The target is a bacterial DUF5615 family PIN-like protein.

Target sequence: MLRFLIDENLPSRFAPWQGEAFEHVLTVGPGWSDDEVWTYAKAKGLVIVTKDADFSDRLMLDGPPPKVVHLRVGNLRLKALRAFISTVWPSVVASLESASLVDVFSDRIETVD

Starting binder: MTERERERIRRRRRRRRRRLLRKFRRFFRELLREYRRARRNGSSEEEVIYYAVKIVRLLINYEKFLKEEDNRKVFPLQ

The predicted pose of the binder on its target:
């Protein structure tokens, strides 16, 4: 089943991302560079979840794997983010069946196979 | 779908393609610079090949992303 690596700028104690399917950069690799994060995600078969364009840009340079979920929803407070992610996450998971990049906006998901 | 919505989608697509081209040019220049440096400095054959392969992968990946950008799927959340 899909497993995820949550980038350091996203919350680590976050109900929608609890359980065996989720790892957080601050837990597995505090202080890692983007290159180290990428290499780890690729080796472990993890999908990177990030707010930063750096990993979606890297996808263009290096190609998948790993797949990338790019959250482009702005700076939501934690309560609003929890509600949004809980609502959208099933669609993200479904999209990852075929997409290598999933761009998540406040009003839509866009995918690139 | 209204004509206004179609035009909005076309504008987004054009902006994204321009952004991808700018990023491609930046990545290509940087990889070419590293490739040339490795060749000039007598780096190992392995290092020279590494950058050559990355350039080829960048070209392949760029073509793929341009094609997929035209076929980018949109799923409204409302």

All structures and binding effects here are model predictions, and experiments might show something different.

What does L77I do to the starting design, our first parent, whose loop residue Leu77 packs against target Phe84, Val88 and Asp107 through Ile109? The swap is predicted to be neutral and is not kept. Isoleucine, similarly sized and hydrophobic, preserves those contacts and a backbone hydrogen bond to target Asp107.

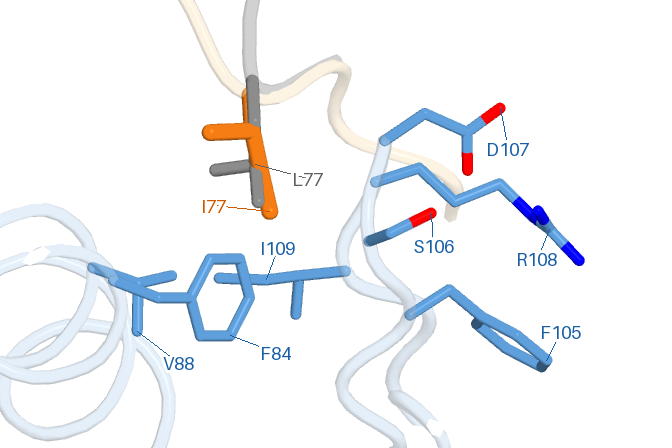
L77I beside target Phe84, Val88 and Ile109, with the old side chain gray, the new one orange and target residues blue. Only one of the repeated predictions is pictured each time, with dashes for its possible hydrogen bonds; the text follows the consensus of the predictions, so the two can differ.

What follows from L20V with P76G, given that binder Leu20 in the first helix grazes target Met60, and binder Pro76 in the strand grazes target Asp107 and Arg108? Predicted affinity decreases. Val20 shifts onto target Asp57 and Leu61, while Gly76 remains peripheral. Altered helix packing or a floppier strand could be responsible.

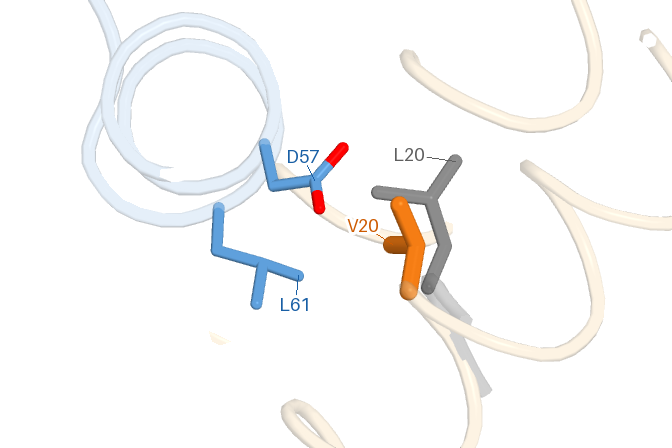
L20V near target Asp57 and Leu61, with the old binder laid onto the new pose.

How does K54I fare, when Lys54 in the binder's second helix forms a salt bridge with target Asp62? It is predicted to be harmless, and the parent stays. Ile54 makes no steady target contact, so the bridge seems dispensable.

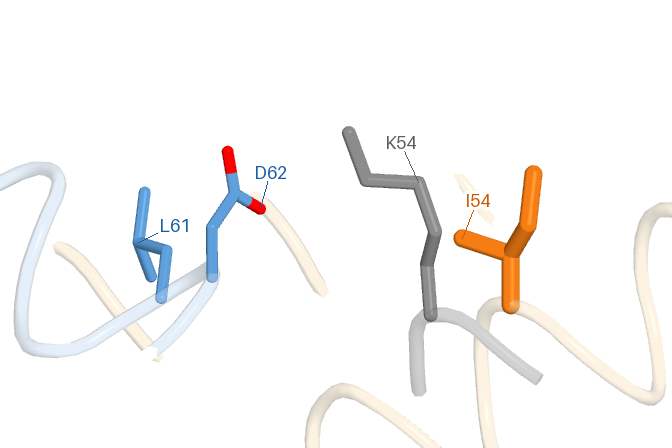
K54I near target Leu61 and Asp62.

What happens with F75G, where the binder's Phe75 packs on target Ile109 and Thr111 and hydrogen-bonds to the Ile109 backbone? This design is less likely to bind, by the model. Gly75 keeps that bond but not the packing, and binder Leu77 loses its backbone bond to target Asp107. Flexible glycine may loosen the strand pairing.

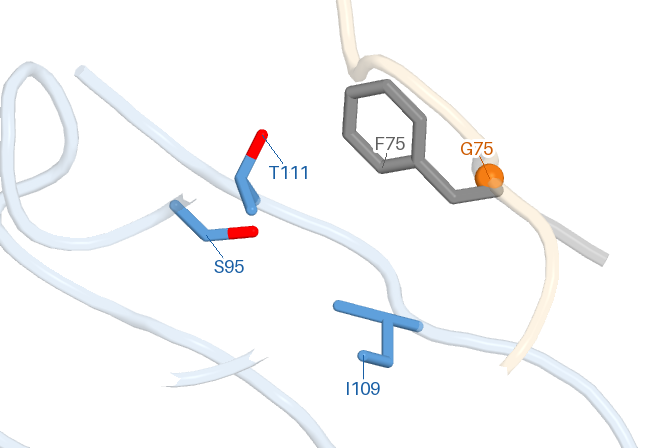
F75G near target Ile109 and Thr111.

And R12W, replacing a first-helix arginine that rests against the like-charged target Arg108? The swap is predicted to be deleterious. Trp12 packs on target Arg72, Phe105 and Glu110, while binder Arg16 loses its salt bridge to that glutamate. The bulky ring may fit awkwardly, though the contacts leave the cause unsettled.

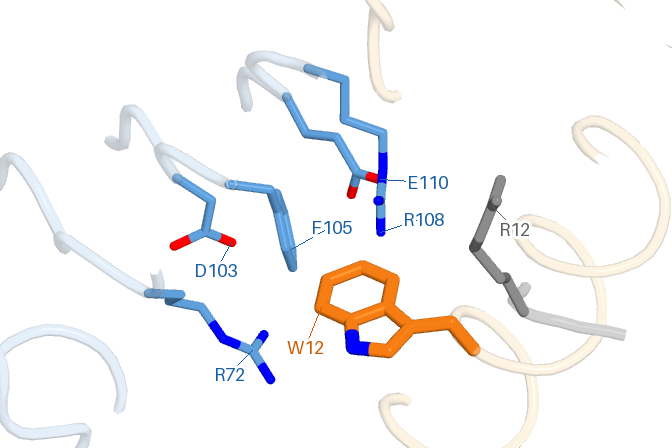
R12W near target Arg72, Phe105 and Glu110.

What comes of L58V, which shortens a second-helix leucine lying against target Leu61? Predicted affinity increases, and this design becomes the parent. Val58 only brushes Leu61, but binder Phe24 and Asn61 now pack on it, and Asn61 gains a hydrogen bond to the target's Asp62 backbone. The smaller side chain may let its neighbors settle closer.

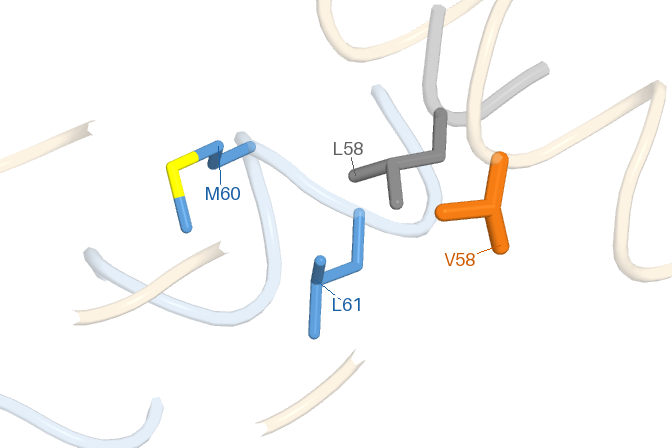
L58V near target Met60 and Leu61.

How do Y62M and L77Y act together, with binder Tyr62 packing on target Met60 and binder Leu77 lying against target Phe84 and Val88? The pair is predicted to be harmful. Met62 hardly reaches Met60, whereas Tyr77 keeps leucine's contacts and adds hydrogen bonds to the target backbone at Phe105 and Arg108. Weaker Met60 packing may outweigh those gains, but neither swap is tested alone.

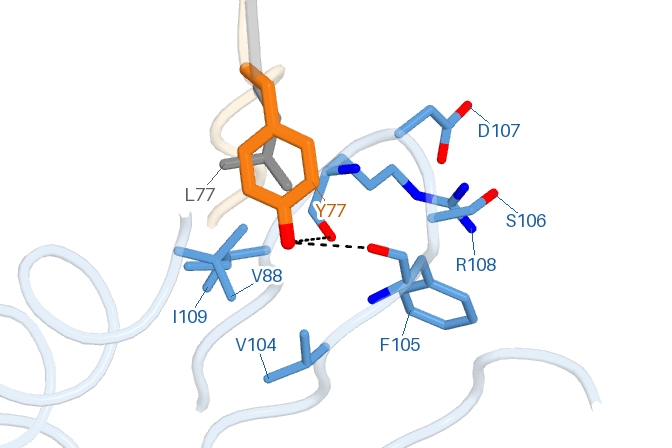
L77Y near target Val88, Phe105 and Arg108.

What about K54R, now that binder Lys54 has no steady target contact in the parent? By the model, binding becomes less likely. Arg54 finds no lasting partner either, so the contacts do not explain the decline.

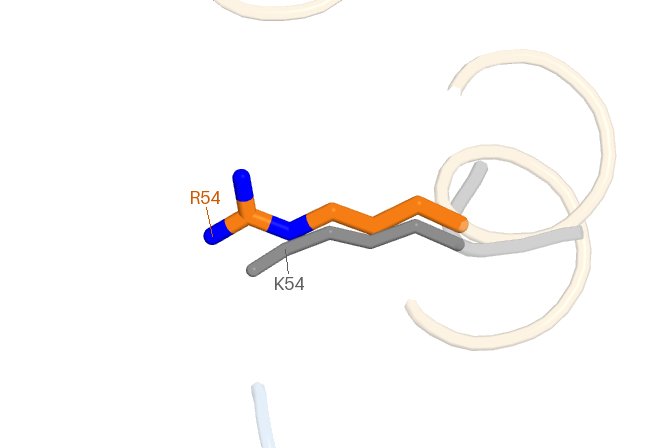
K54R, with no target residue close enough to be drawn.

What is the effect of L77K, which puts a charge where the binder's leucine meets target Phe84, Val88 and Ile109? Predicted affinity is essentially unchanged, and the parent stays. Lys77 gives up those hydrophobic contacts but still touches target Asp107 and bonds to its backbone. The main chain may matter more than the side chain here.

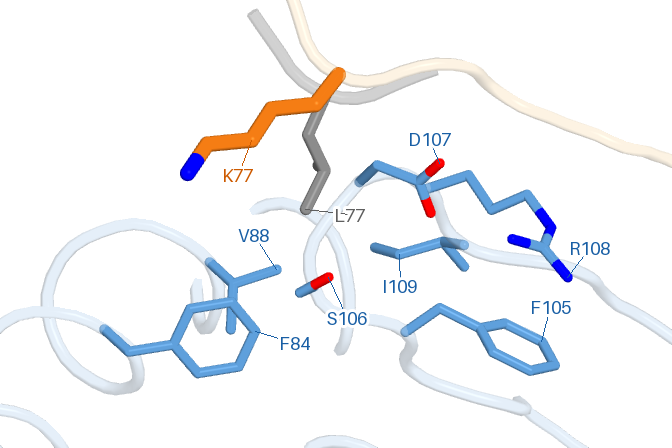
L77K near target Phe84, Val88 and Asp107.

How does the binder respond to F65Y, adding a hydroxyl to a second-helix ring that packs on target Leu59 and Met60? Predicted affinity decreases sharply. Tyr65 touches target Met60 and Val112 but leaves Leu59, and binder Phe24 loses target Leu61. A polar group is probably costly in this hydrophobic patch and may disturb nearby packing.

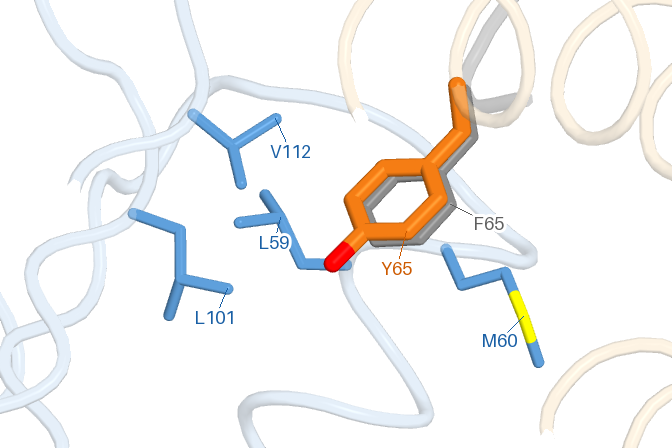
F65Y near target Leu59, Met60 and Val112.

Where does F75L lead, with the parent's Phe75 packing on target Thr111 and bonding to the target's Ile109 backbone? It is predicted to be neutral and is not carried forward. Leu75 retains the bond without the packing, suggesting that an aromatic ring is optional.

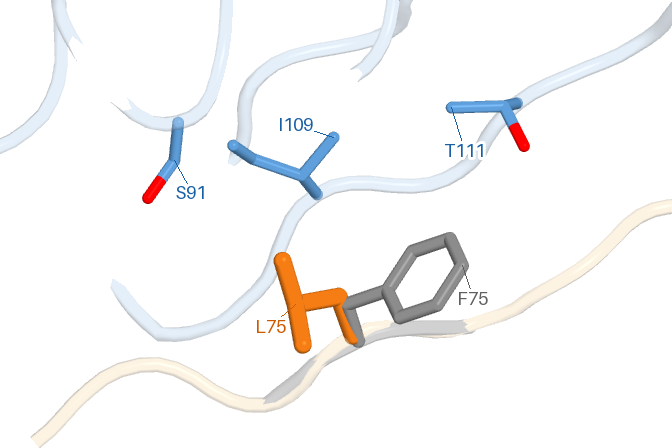
F75L near target Ile109 and Thr111.

What if R72N joins F75Y? The binder's loop residue Arg72 forms salt bridges with target Asp103 and Glu110 and packs on target Val112, while its Phe75 lies on target Thr111. This design is far less likely to bind, by the model. Its placement is too uncertain for contacts to be read. Losing the charge beside two acids is a plausible cause, though Tyr75 may contribute.

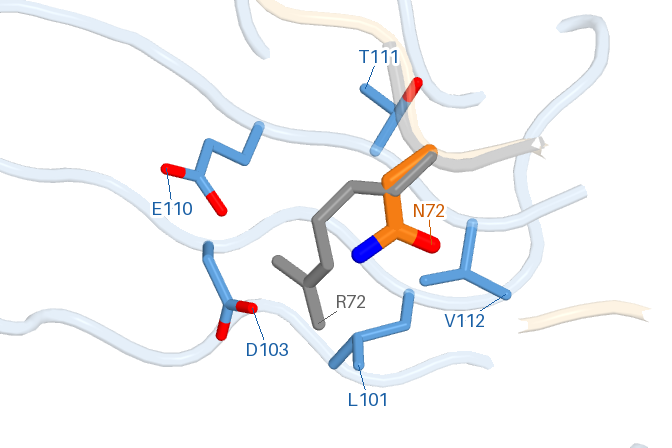
R72N near target Asp103, Glu110 and Val112.

What results from R12F with R16Q, replacing two first-helix arginines that have no steady target contact in the parent? The combination is predicted to be beneficial and becomes the new parent. Phe12 packs on target Arg72, Phe105 and Glu110, and Gln16 grazes target Arg72. Binder Arg8 gains a salt bridge to target Asp107, and binder Ile9 packs on target Arg108.

Less positive charge near the target's arginines may help, as may a ring smaller than tryptophan. Trp12 touched the same residues in an earlier parent yet lowered predicted affinity, so those contacts alone are no explanation, and neither swap can take sole credit.

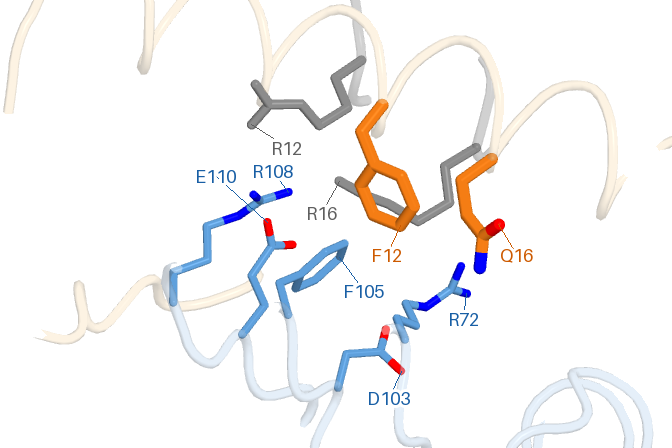
R12F and R16Q near target Arg72, Phe105 and Glu110, with the old binder laid onto the new pose.

What does the charge-preserving R72K do, where the binder's arginine bridges target Asp103 and Glu110 and touches target Val112? It is predicted to be strongly deleterious. Lys72 keeps Asp103 and Val112 but loses Glu110, and binder contacts with target Met60 and Asp62 also thin out. Arginine's broad, forked tip can probably span both acids where lysine cannot.

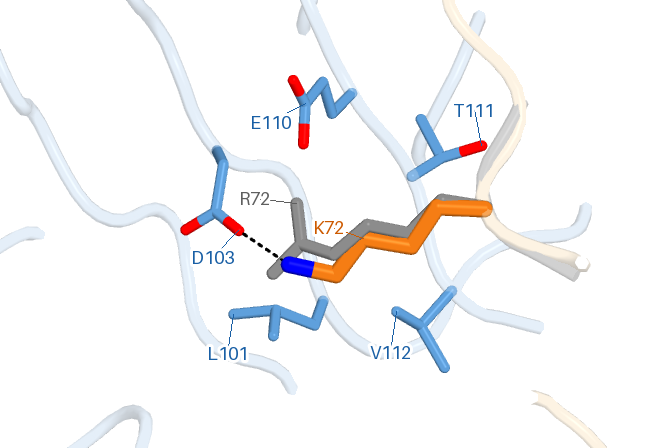
R72K near target Asp103, Glu110 and Val112.

How does F65Y fare alongside P76V, with binder Phe65 on target Leu59 and Met60, and binder Pro76 skimming target Asp107 and Arg108? The model makes binding much less likely. Val76 remains peripheral. Tyr65 adds target Pro64, Val112 and a hydrogen bond to Ser100, but binder Phe24 and Tyr62 each lose an interaction with target Met60. Its earlier result makes tyrosine the likelier cause.

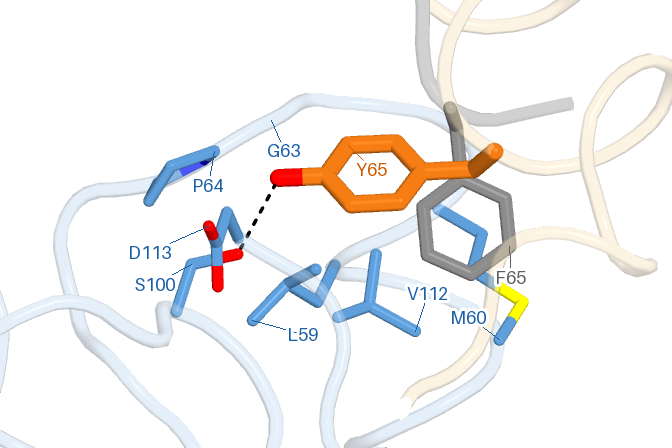
F65Y near target Leu59, Met60, Pro64 and Ser100.

What about F75I, at the binder strand position that packs on target Thr111 and pairs with target Ile109? Predicted affinity decreases. Ile75 keeps the backbone bond without the packing, and binder Lys73 loses its salt bridge to target Asp113. Since leucine shed the same packing at no predicted cost, isoleucine's branching near the backbone may be the difficulty.

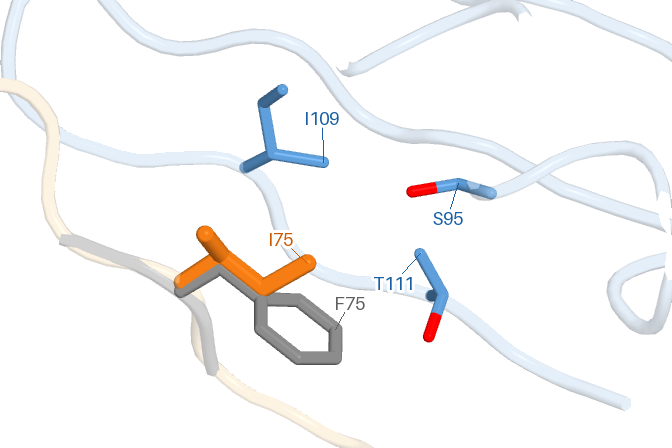
F75I near target Ile109 and Thr111.

What does F65Y do by itself in this parent, where binder Phe65 still rests on target Leu59 and Met60? It is predicted to be very harmful. Tyr65 again bonds to target Ser100, while binder Phe24, Asn61 and Tyr62 lose interactions with target Met60 or Asp62. Tyrosine thus suffices for the decline without P76V, and its new hydrogen bond apparently cannot repay the disruption.

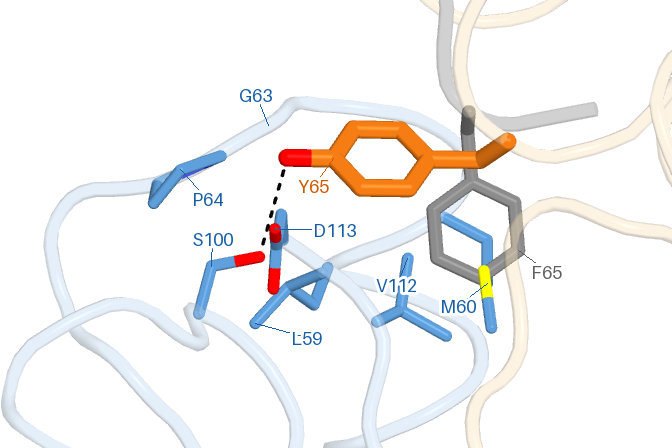
F65Y near target Leu59, Met60 and Ser100.

What happens when F65Y is combined with E68L, changing both the binder ring on target Leu59 and Met60 and a second-helix glutamate beside the like-charged target Asp113? Predicted affinity decreases steeply. Leu68 packs on target Val112 and Tyr65 reaches target Gly63 and Pro64, but binder Phe24 and Asn61 lose packing along target Met60 through Asp62. Removing the repulsion does not offset the tyrosine, and the effect of E68L alone remains unknown.

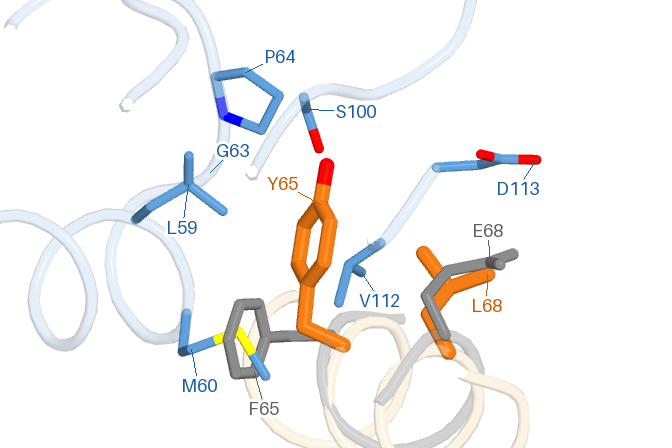
F65Y and E68L near target Met60, Val112 and Asp113.

The best design carries L58V, R12F and R16Q, and by the model it is far more likely to bind than the starting binder.

Its sequence: MTERERERIRRFRRRQRRRLLRKFRRFFRELLREYRRARRNGSSEEEVIYYAVKIVRVLINYEKFLKEEDNRKVFPLQ

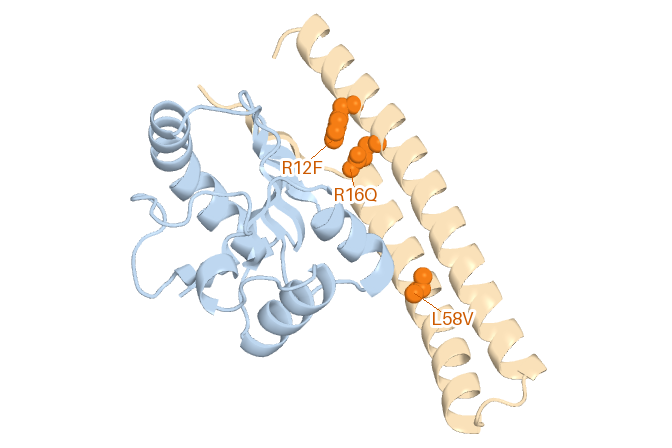
The whole final complex, with the target pale blue, the binder pale orange and side chains that differ from the start as orange spheres.

Against this target, the predictions favor a binder that covers the hydrophobic Leu59, Met60 and Leu61 patch with its own Phe24, Tyr62 and especially Phe65, with a small valine at binder position 58. They favor arginine at binder position 72 to bridge target Asp103 and Glu110. Binder residues 73, 75 and 77 should keep their backbone bonds to target Thr111, Ile109 and Asp107, with phenylalanine or leucine at 75 and more freedom at 77. Near target Arg72 and Phe105, binder Phe12 and Gln16 are favored as a pair.

In the binder, the predictions argue most strongly against tyrosine at 65 and replacing Arg72. They also disfavor glycine or isoleucine at 75, arginine at 54, and tryptophan at 12, at least alongside Arg16.